# Minibinder design against phage tail protein GpE+E

The target was phage tail protein GpE+E from Pseudomonadota, possibly a single domain of it.

Target sequence: MSQTPKTVTIPLEEPILRGEQKIDQLTLRRPQAGELRGVRLAELTNGDVGAVLAVLPRISSPILTPTEAAELDPVDLAAATSEIIGFFMTKPQRQELEARKSSY

Starting binder sequence: SEEEESEEEEELKEYLRFLFRTLARFIKQLVKEPNFKNNPKRRRRMKRFFRKLARELKEYDPDFDDEEFEEVLEEI

In silico complex, binder last:
Amino acid sequence: MSQTPKTVTIPLEEPILRGEQKIDQLTLRRPQAGELRGVRLAELTNGDVGAVLAVLPRISSPILTPTEAAELDPVDLAAATSEIIGFFMTKPQRQELEARKSSY
Amino acid sequence: SEEEESEEEEELKEYLRFLFRTLARFIKQLVKEPNFKNNPKRRRRMKRFFRKLARELKEYDPDFDDEEFEEVLEEI
Repeated sequence: MSQTPKTVTIPLEEPILRGEQKIDQLTLRRPQAGELRGVRLAELTNGDVGAVLAVLPRISSPILTPTEAAELDPVDLAAATSEIIGFFMTKPQRQELEARKSSY
Repeated sequence: SEEEESEEEEELKEYLRFLFRTLARFIKQLVKEPNFKNNPKRRRRMKRFFRKLARELKEYDPDFDDEEFEEVLEEI
């Protein structure tokens, strides 16, 4: 299979309504440094809800408001978190992170 | 030498365990909110999502500990 993709698309359990427009899926891209401003990488990769809510609206297509991100169905937010985590983990980083979580 | 797994298989198992534990931590934060606890539809969706996740993980790592899965499911 291919390496970690640069974008992923998530179907939404609860569509976002913008007047007449209905958003029923989100396409997320790999965050760049600008989109991580103000966000601690360790908190994001540990699944901190606040960190996810800060990053998610910046990397989605269509771009979300912070309110729209905060109002997502919990399953949609969990699915997005899963994909965001996947963007940051490489093989060596997974191994190193796993070692730090386990005492020797 | 009882068993030798390919390096790629071992790396996938480690990634999946990390993903599971991180999502479990994330989900535990969400399920403590009153508007989640009092919403049966959201609880059913989350249980279904989490069960699917665990099922997929066990396809790649049959040694995955059901106890960790059950602990999270009870919180949902």

All structures and binding effects here were computed rather than measured, so they remain predictions, however plausible.

Candidate 1. Predicted binding by the Y15->K, R42->N variant trailed that of the running best, then the starting design. In binder helix 1, Y15 had rested on target M89, whereas lysine lay against target Q93. In helix 3, asparagine kept R42's contact with target P74 but lost its salt bridge to target D73. Either change could have been responsible, and neither was kept.

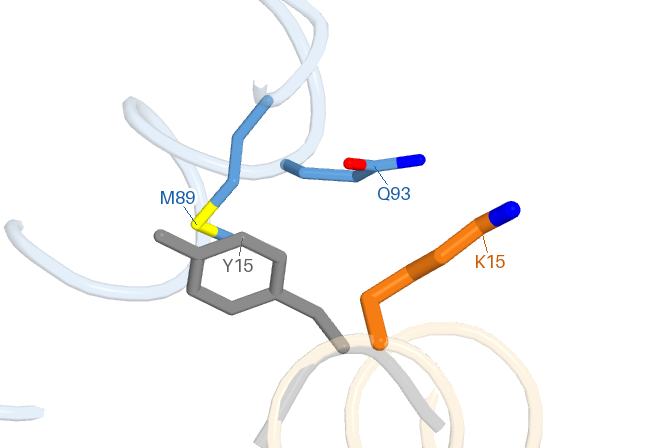
Y15->K near target M89 and Q93, with the old binder laid onto the new pose, the old side chain gray, the new one orange and target residues blue. The close-ups each come from a single predicted structure, whose polar contacts are dashed; some don't hold up in repeat predictions, and the text doesn't count them.

Candidate 2. There was reason to expect that E11->D with L12->P made binding weaker. Neither helix 1 position had touched the target steadily. The new aspartate sat near target E96, a like charge, while the proline made no lasting contact. Repulsion or proline's tendency to disrupt a helix may explain the result, and both changes were dropped.

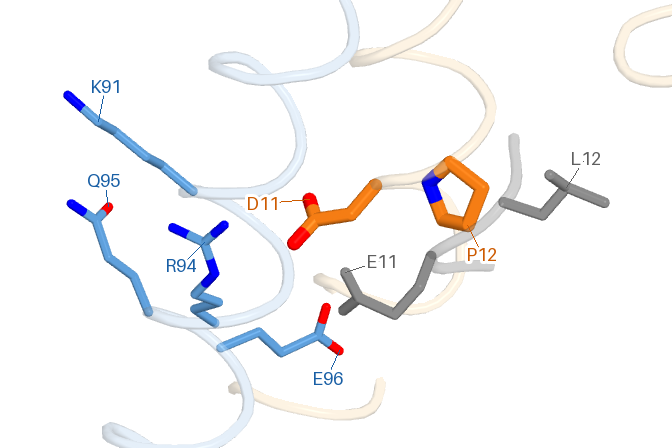
E11->D and L12->P with target K91, R94, Q95 and E96.

Candidate 3. Predicted affinity following Y15->F and T22->A turned out higher. Without the hydroxyl, binder residue 15 extended its contacts from target M89 to I85, G86, F88 and Q93, a largely nonpolar patch. Further along helix 1, alanine retained T22's contact with target N46 but gave up I85, and binder L30 gained target L77. The smaller residue may have let the ring settle against I85, though the effects were not separated. This became the running best.

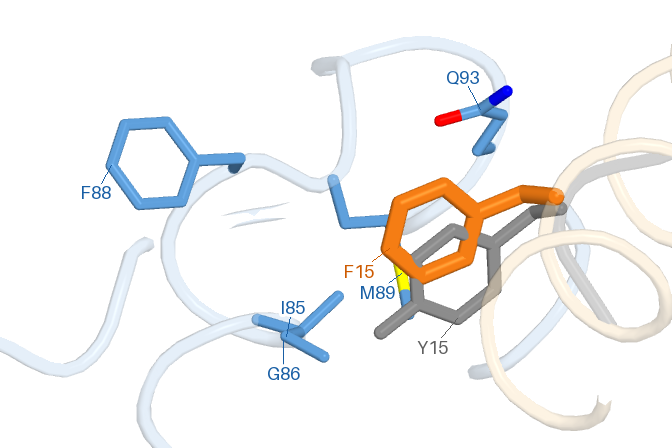
Y15->F with target I85, G86, F88, M89 and Q93, the old binder laid onto the new pose.

Candidate 4. Relative to the running best, R45->S with F49->I seemed in the model to strongly disfavor complex formation. In binder helix 3, R45 had formed salt bridges with E13, E14 and D73 in the target's loops, plus a hydrogen bond to the E13 backbone. Serine touched only target V75. Isoleucine also reached only V75, where F49 had covered target A78 and A79 too. Charge pairing and nonpolar coverage were lost together, so either may have mattered. The pair was discarded.

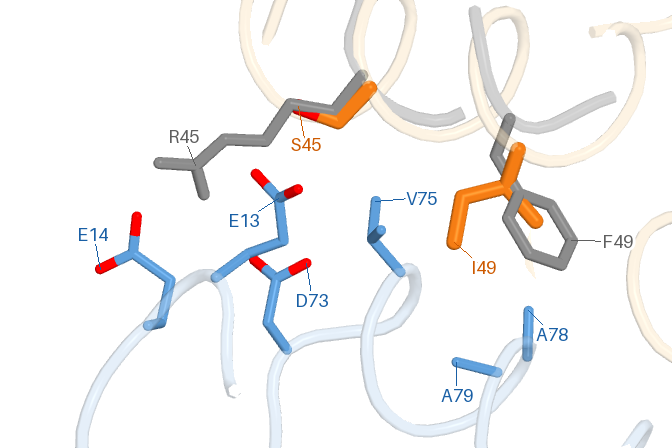
R45->S and F49->I with target E13, E14, D73, V75, A78 and A79.

Candidate 5. Modeling suggested that, upon L12->R and R42->N, the binder lost much of its affinity. In the running best, binder L12 lay against target E96 and L97, but arginine moved to target M89. N42 only grazed target D73 and P74, without a salt bridge. Binder E11 and F15 picked up target R94 while losing Q93 and I85, respectively, which suggested an unfavorable shift at this end of helix 1. Neither change was carried forward.

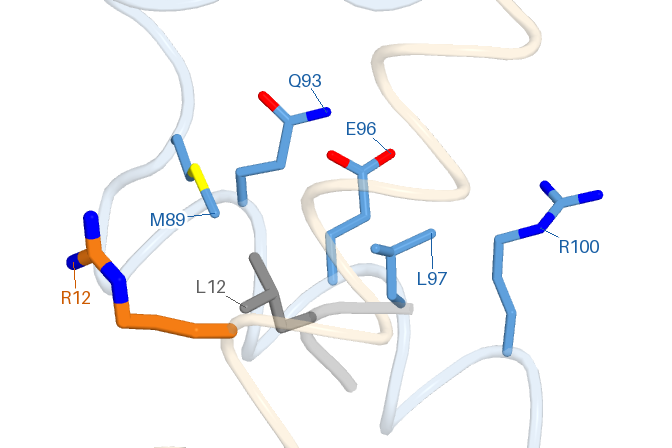
L12->R with target M89, Q93, E96, L97 and R100.

Candidate 6. With E9->D and R42->I, the binder was predicted to bind about as strongly as the running best. Aspartate in helix 1 reproduced glutamate's salt bridge to target R100 and its proximity to acidic target E96. Isoleucine stayed on target P74 without pairing with D73, while binder R45 gained target V75 and M46 gained target A78. The salt bridge from position 42 thus looked dispensable, at least with a nonpolar replacement. The running best stood.

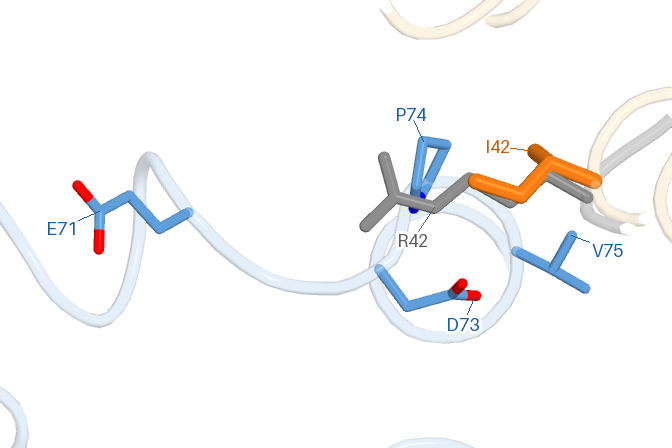
R42->I with target E71, D73, P74 and V75.

Candidate 7. Computed binding by the E8->G, L19->K variant surpassed that of the running best. Glycine removed a helix 1 charge that had been close to the like charge of target E96. Lysine kept L19's contact with target I85 and hydrogen-bonded to target S82, which leucine had merely leaned on. Its long carbon chain and polar tip plausibly suited this mixed surface, though reduced repulsion could equally explain the gain. Binder R25 also added a hydrogen bond to target N46. Both changes were carried forward.

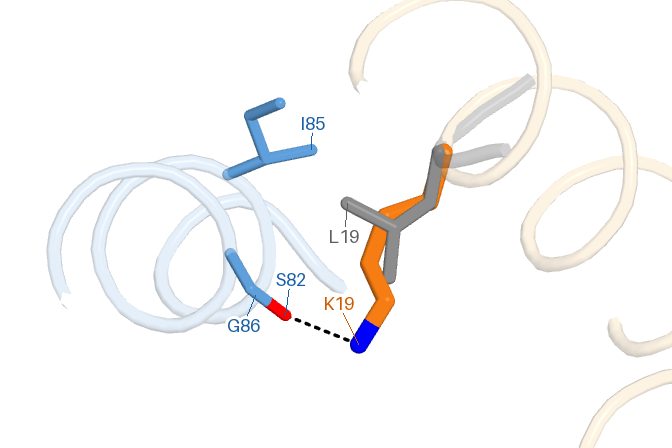
L19->K with target S82, I85 and G86.

Candidate 8. L23->F with F49->L was expected to make binding much weaker. In binder helix 1, the bulkier F23 kept target S82 but traded T81 for A78. In helix 3, L49 held target A78 and A79 but no longer reached V75. Binder R45 also lost its salt bridge to target D73, and F36 left target P74. Moving bulk between the helices may have upset their joint fit, and the pair was rejected.

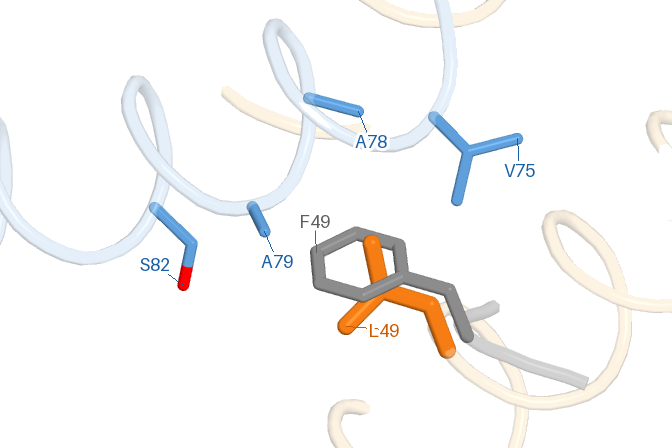
F49->L with target V75, A78, A79 and S82.

Candidate 9. After E11->A and F26->L, modeled affinity turned out higher. Alanine preserved binder residue 11's backbone hydrogen bond to target Q93, which needs no particular side chain. Also in helix 1, leucine kept F26's contacts with target G47, V49, A78 and T81 but gave up V52 and L77. The contacts did not explain the gain, although alanine favors helices and removed an acid from the region facing target E96. This candidate became the running best.

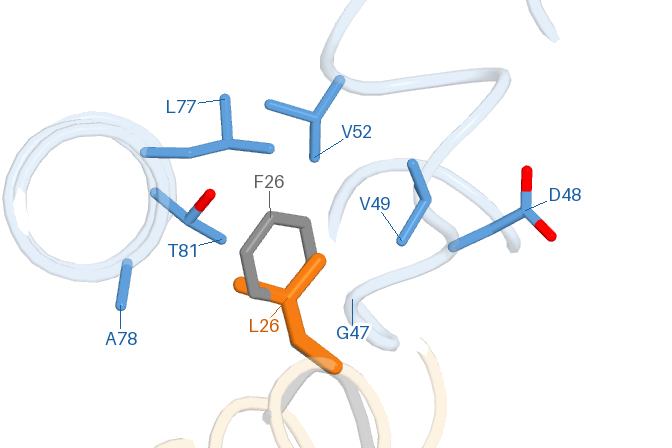
F26->L with target G47, D48, V49, V52, L77, A78 and T81.

Candidate 10. A11->Y with L26->H seemed, in the prediction, to leave complex formation largely unaffected. Tyrosine made the same backbone bond to target Q93. Histidine reached target V52 and L77 and added hydrogen bonds to target T81 and the G47 backbone. However, binder Q29 lost its own bond to G47, and L30 lost L77. These exchanges, and the cost of burying a polar ring, may have offset the new contacts. Neither change was adopted.

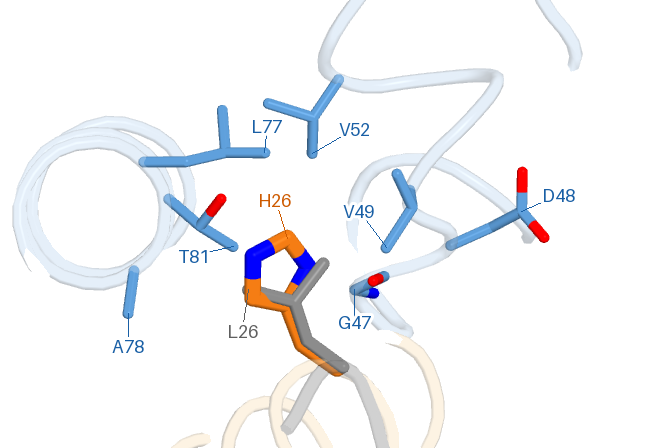
L26->H with target G47, D48, V49, V52, L77, A78 and T81.

Candidate 11. Modeling suggested that, upon R25->N and E33->T, the binder retained its affinity. Asparagine in helix 1 made the same hydrogen bond to the backbone of target N46 as arginine, so a positive charge appeared unnecessary there. Binder position 33, in a loop, had no persistent target contact in either form. The running best stayed in place.

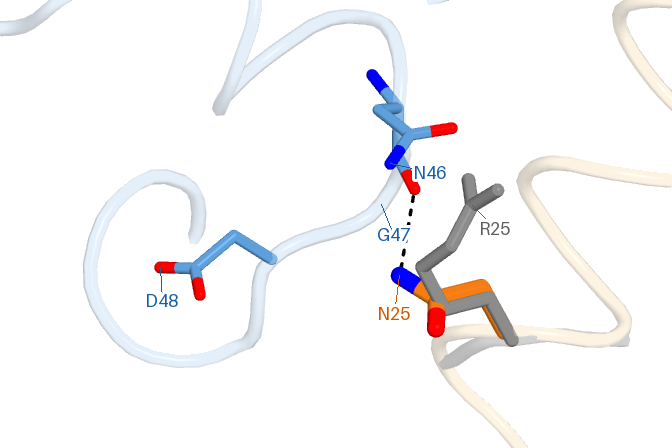
R25->N with target N46, G47 and D48.

Candidate 12. The binder carrying S6->T and E33->T was computed to bind about as strongly as the running best. Both positions lay in binder loops with no regular target contact. T6 just brushed target E96 and T33 remained clear, consistent with peripheral positions that contribute little. The changes were not kept.

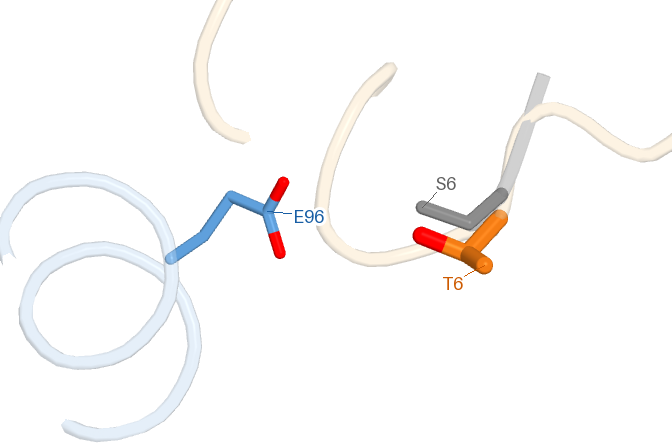
S6->T with target E96.

Candidate 13. Predicted binding by the E9->N, F15->Y variant resembled that of the running best. Asparagine replaced the salt bridge to target R100 with a hydrogen bond and removed the like charge beside target E96, possibly an even trade. Tyrosine kept target M89 and Q93 and exchanged I85 for G86, while binder F18 took up I85. Either ring therefore seemed acceptable at position 15, a caution against crediting candidate 3 to phenylalanine alone. The running best was unchanged.

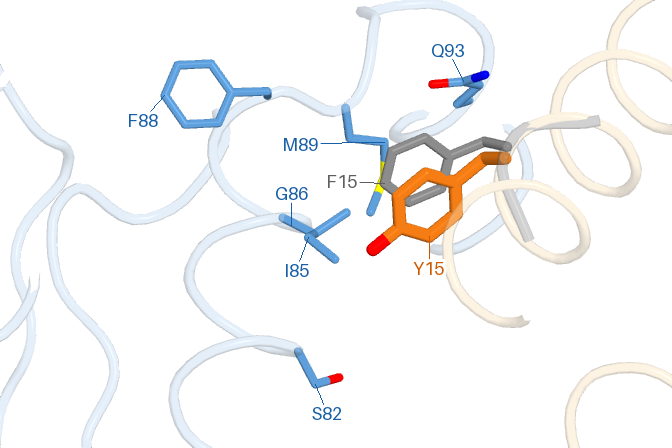
F15->Y with target S82, I85, G86, F88, M89 and Q93.

Candidate 14. There was reason to expect that R25->N with F49->W made binding neither stronger nor weaker. N25 again bonded to the backbone of target N46. Tryptophan preserved F49's coverage of target V75, A78 and A79 and extended to S82. Set beside the isoleucine and leucine candidates, this suggested that a broad aromatic face suits these small target side chains, with no evident benefit from extra size. Neither change was retained.

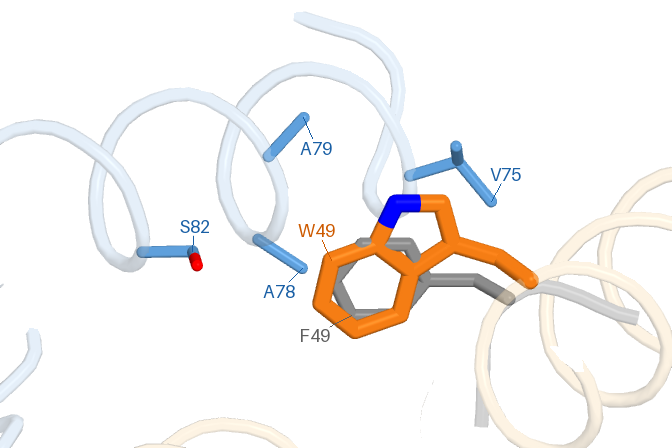
F49->W with target V75, A78, A79 and S82.

Candidate 15. Computed affinity following K19->L and R45->W turned out far lower. Leucine stayed on target I85 but could not hydrogen-bond to target S82. Tryptophan lay against target E13, D73 and V75, yet lost all of arginine's salt bridges and its bond to the E13 backbone. Since earlier designs had accommodated L19, the missing charge at binder position 45 was the likelier main cause, though it was not tested alone. Both changes were discarded.

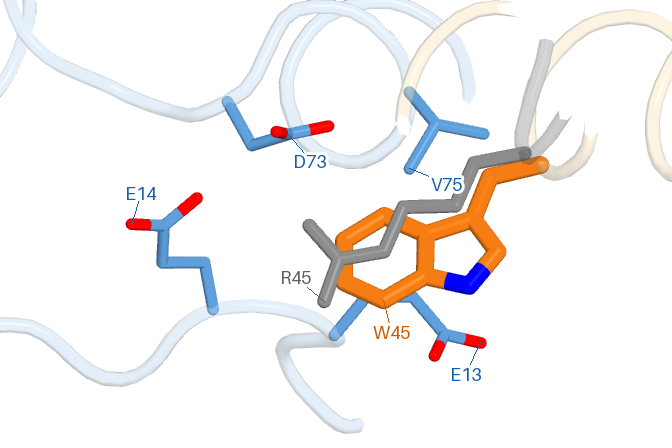
R45->W with target E13, E14, D73 and V75.

Candidate 16. Relative to the running best, L26->F with L30->P was predicted to disfavor complex formation. Phenylalanine kept target V49 and A78 and gained L77, but lost G47 and T81. Binder L30 had rested on target V49, P74 and L77, whereas proline held none of them and may have distorted the end of helix 1. The contributions could not be separated, and the pair was dropped.

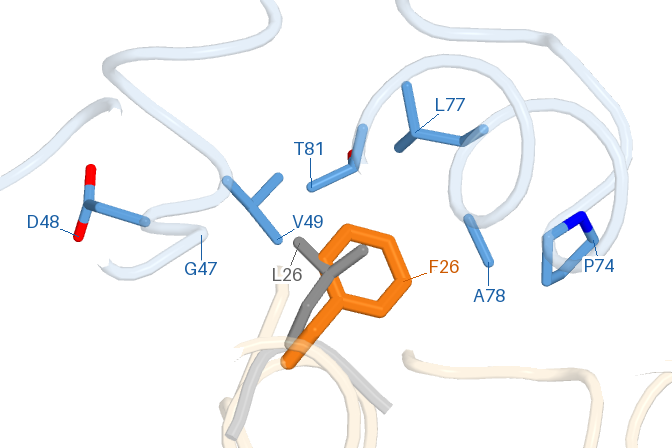
L26->F with target G47, D48, V49, P74, L77, A78 and T81.

Candidate 17. Modeling suggested that, upon E9->L and Y60->M, the binder kept roughly the same affinity. Leucine lay against target R100, giving up both the salt bridge and the repulsion from target E96, which may have canceled out. In binder helix 3, methionine kept Y60's contact with R100 but lost target L97, at little apparent cost. The running best was retained.

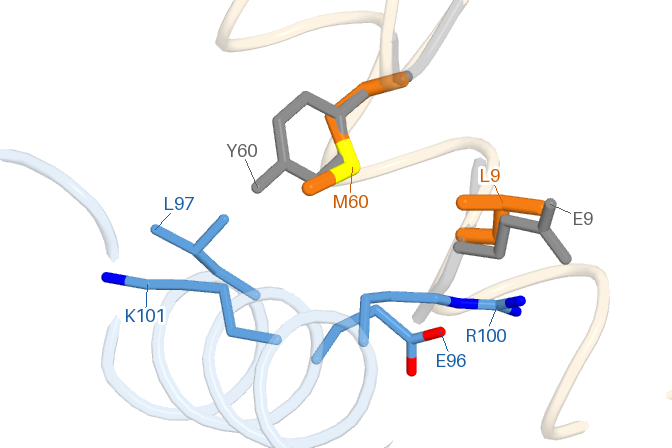
E9->L and Y60->M with target E96, L97, R100 and K101.

The best design overall was candidate 9, carrying E8->G, E11->A, Y15->F, L19->K, T22->A and F26->L. Its predicted binding was far better than that of the starting design, and its interface was modeled with confidence.

Final binder sequence: SEEEESEGEEALKEFLRFKFRALARLIKQLVKEPNFKNNPKRRRRMKRFFRKLARELKEYDPDFDDEEFEEVLEEI

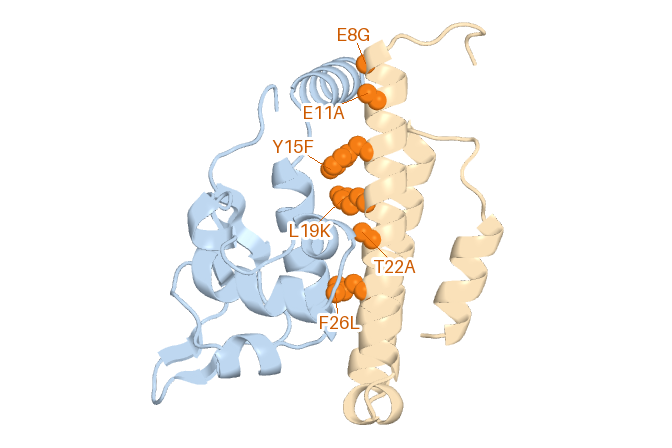
The final complex, with the target pale blue, the binder pale orange and side chains that differ from the start as orange spheres.

For this target, the predictions favored a largely nonpolar face on binder helices 1 and 3, with the caveat that changes were always made in pairs. Along helix 1, that meant leucine at 12 against target E96 and L97, an aromatic ring at 15 on target M89, and leucines at 23, 26 and 30 across target V49, P74, L77, A78, T81 and S82. Histidine was also tolerated at 26. The best design combined these with alanine at 22, lysine at 19 bonding to target S82, and hydrogen bond donors at 25 and 29 for the backbone of target N46, G47 and V49.

On helix 3, the predictions favored arginine at 45 for the acidic cluster of target E13, E14 and D73, and phenylalanine or tryptophan at 49 over target V75, A78 and A79. Binder positions 6, 9, 33 and 60 appeared permissive, and 42 accepted isoleucine. They argued against acids at 8 and 11 near target E96, proline in helix 1, uncharged residues at 45 and smaller aliphatic residues at 49. Arginine at 12, lysine at 15, phenylalanine at 23 and asparagine at 42 also appeared only in candidates predicted to bind more weakly.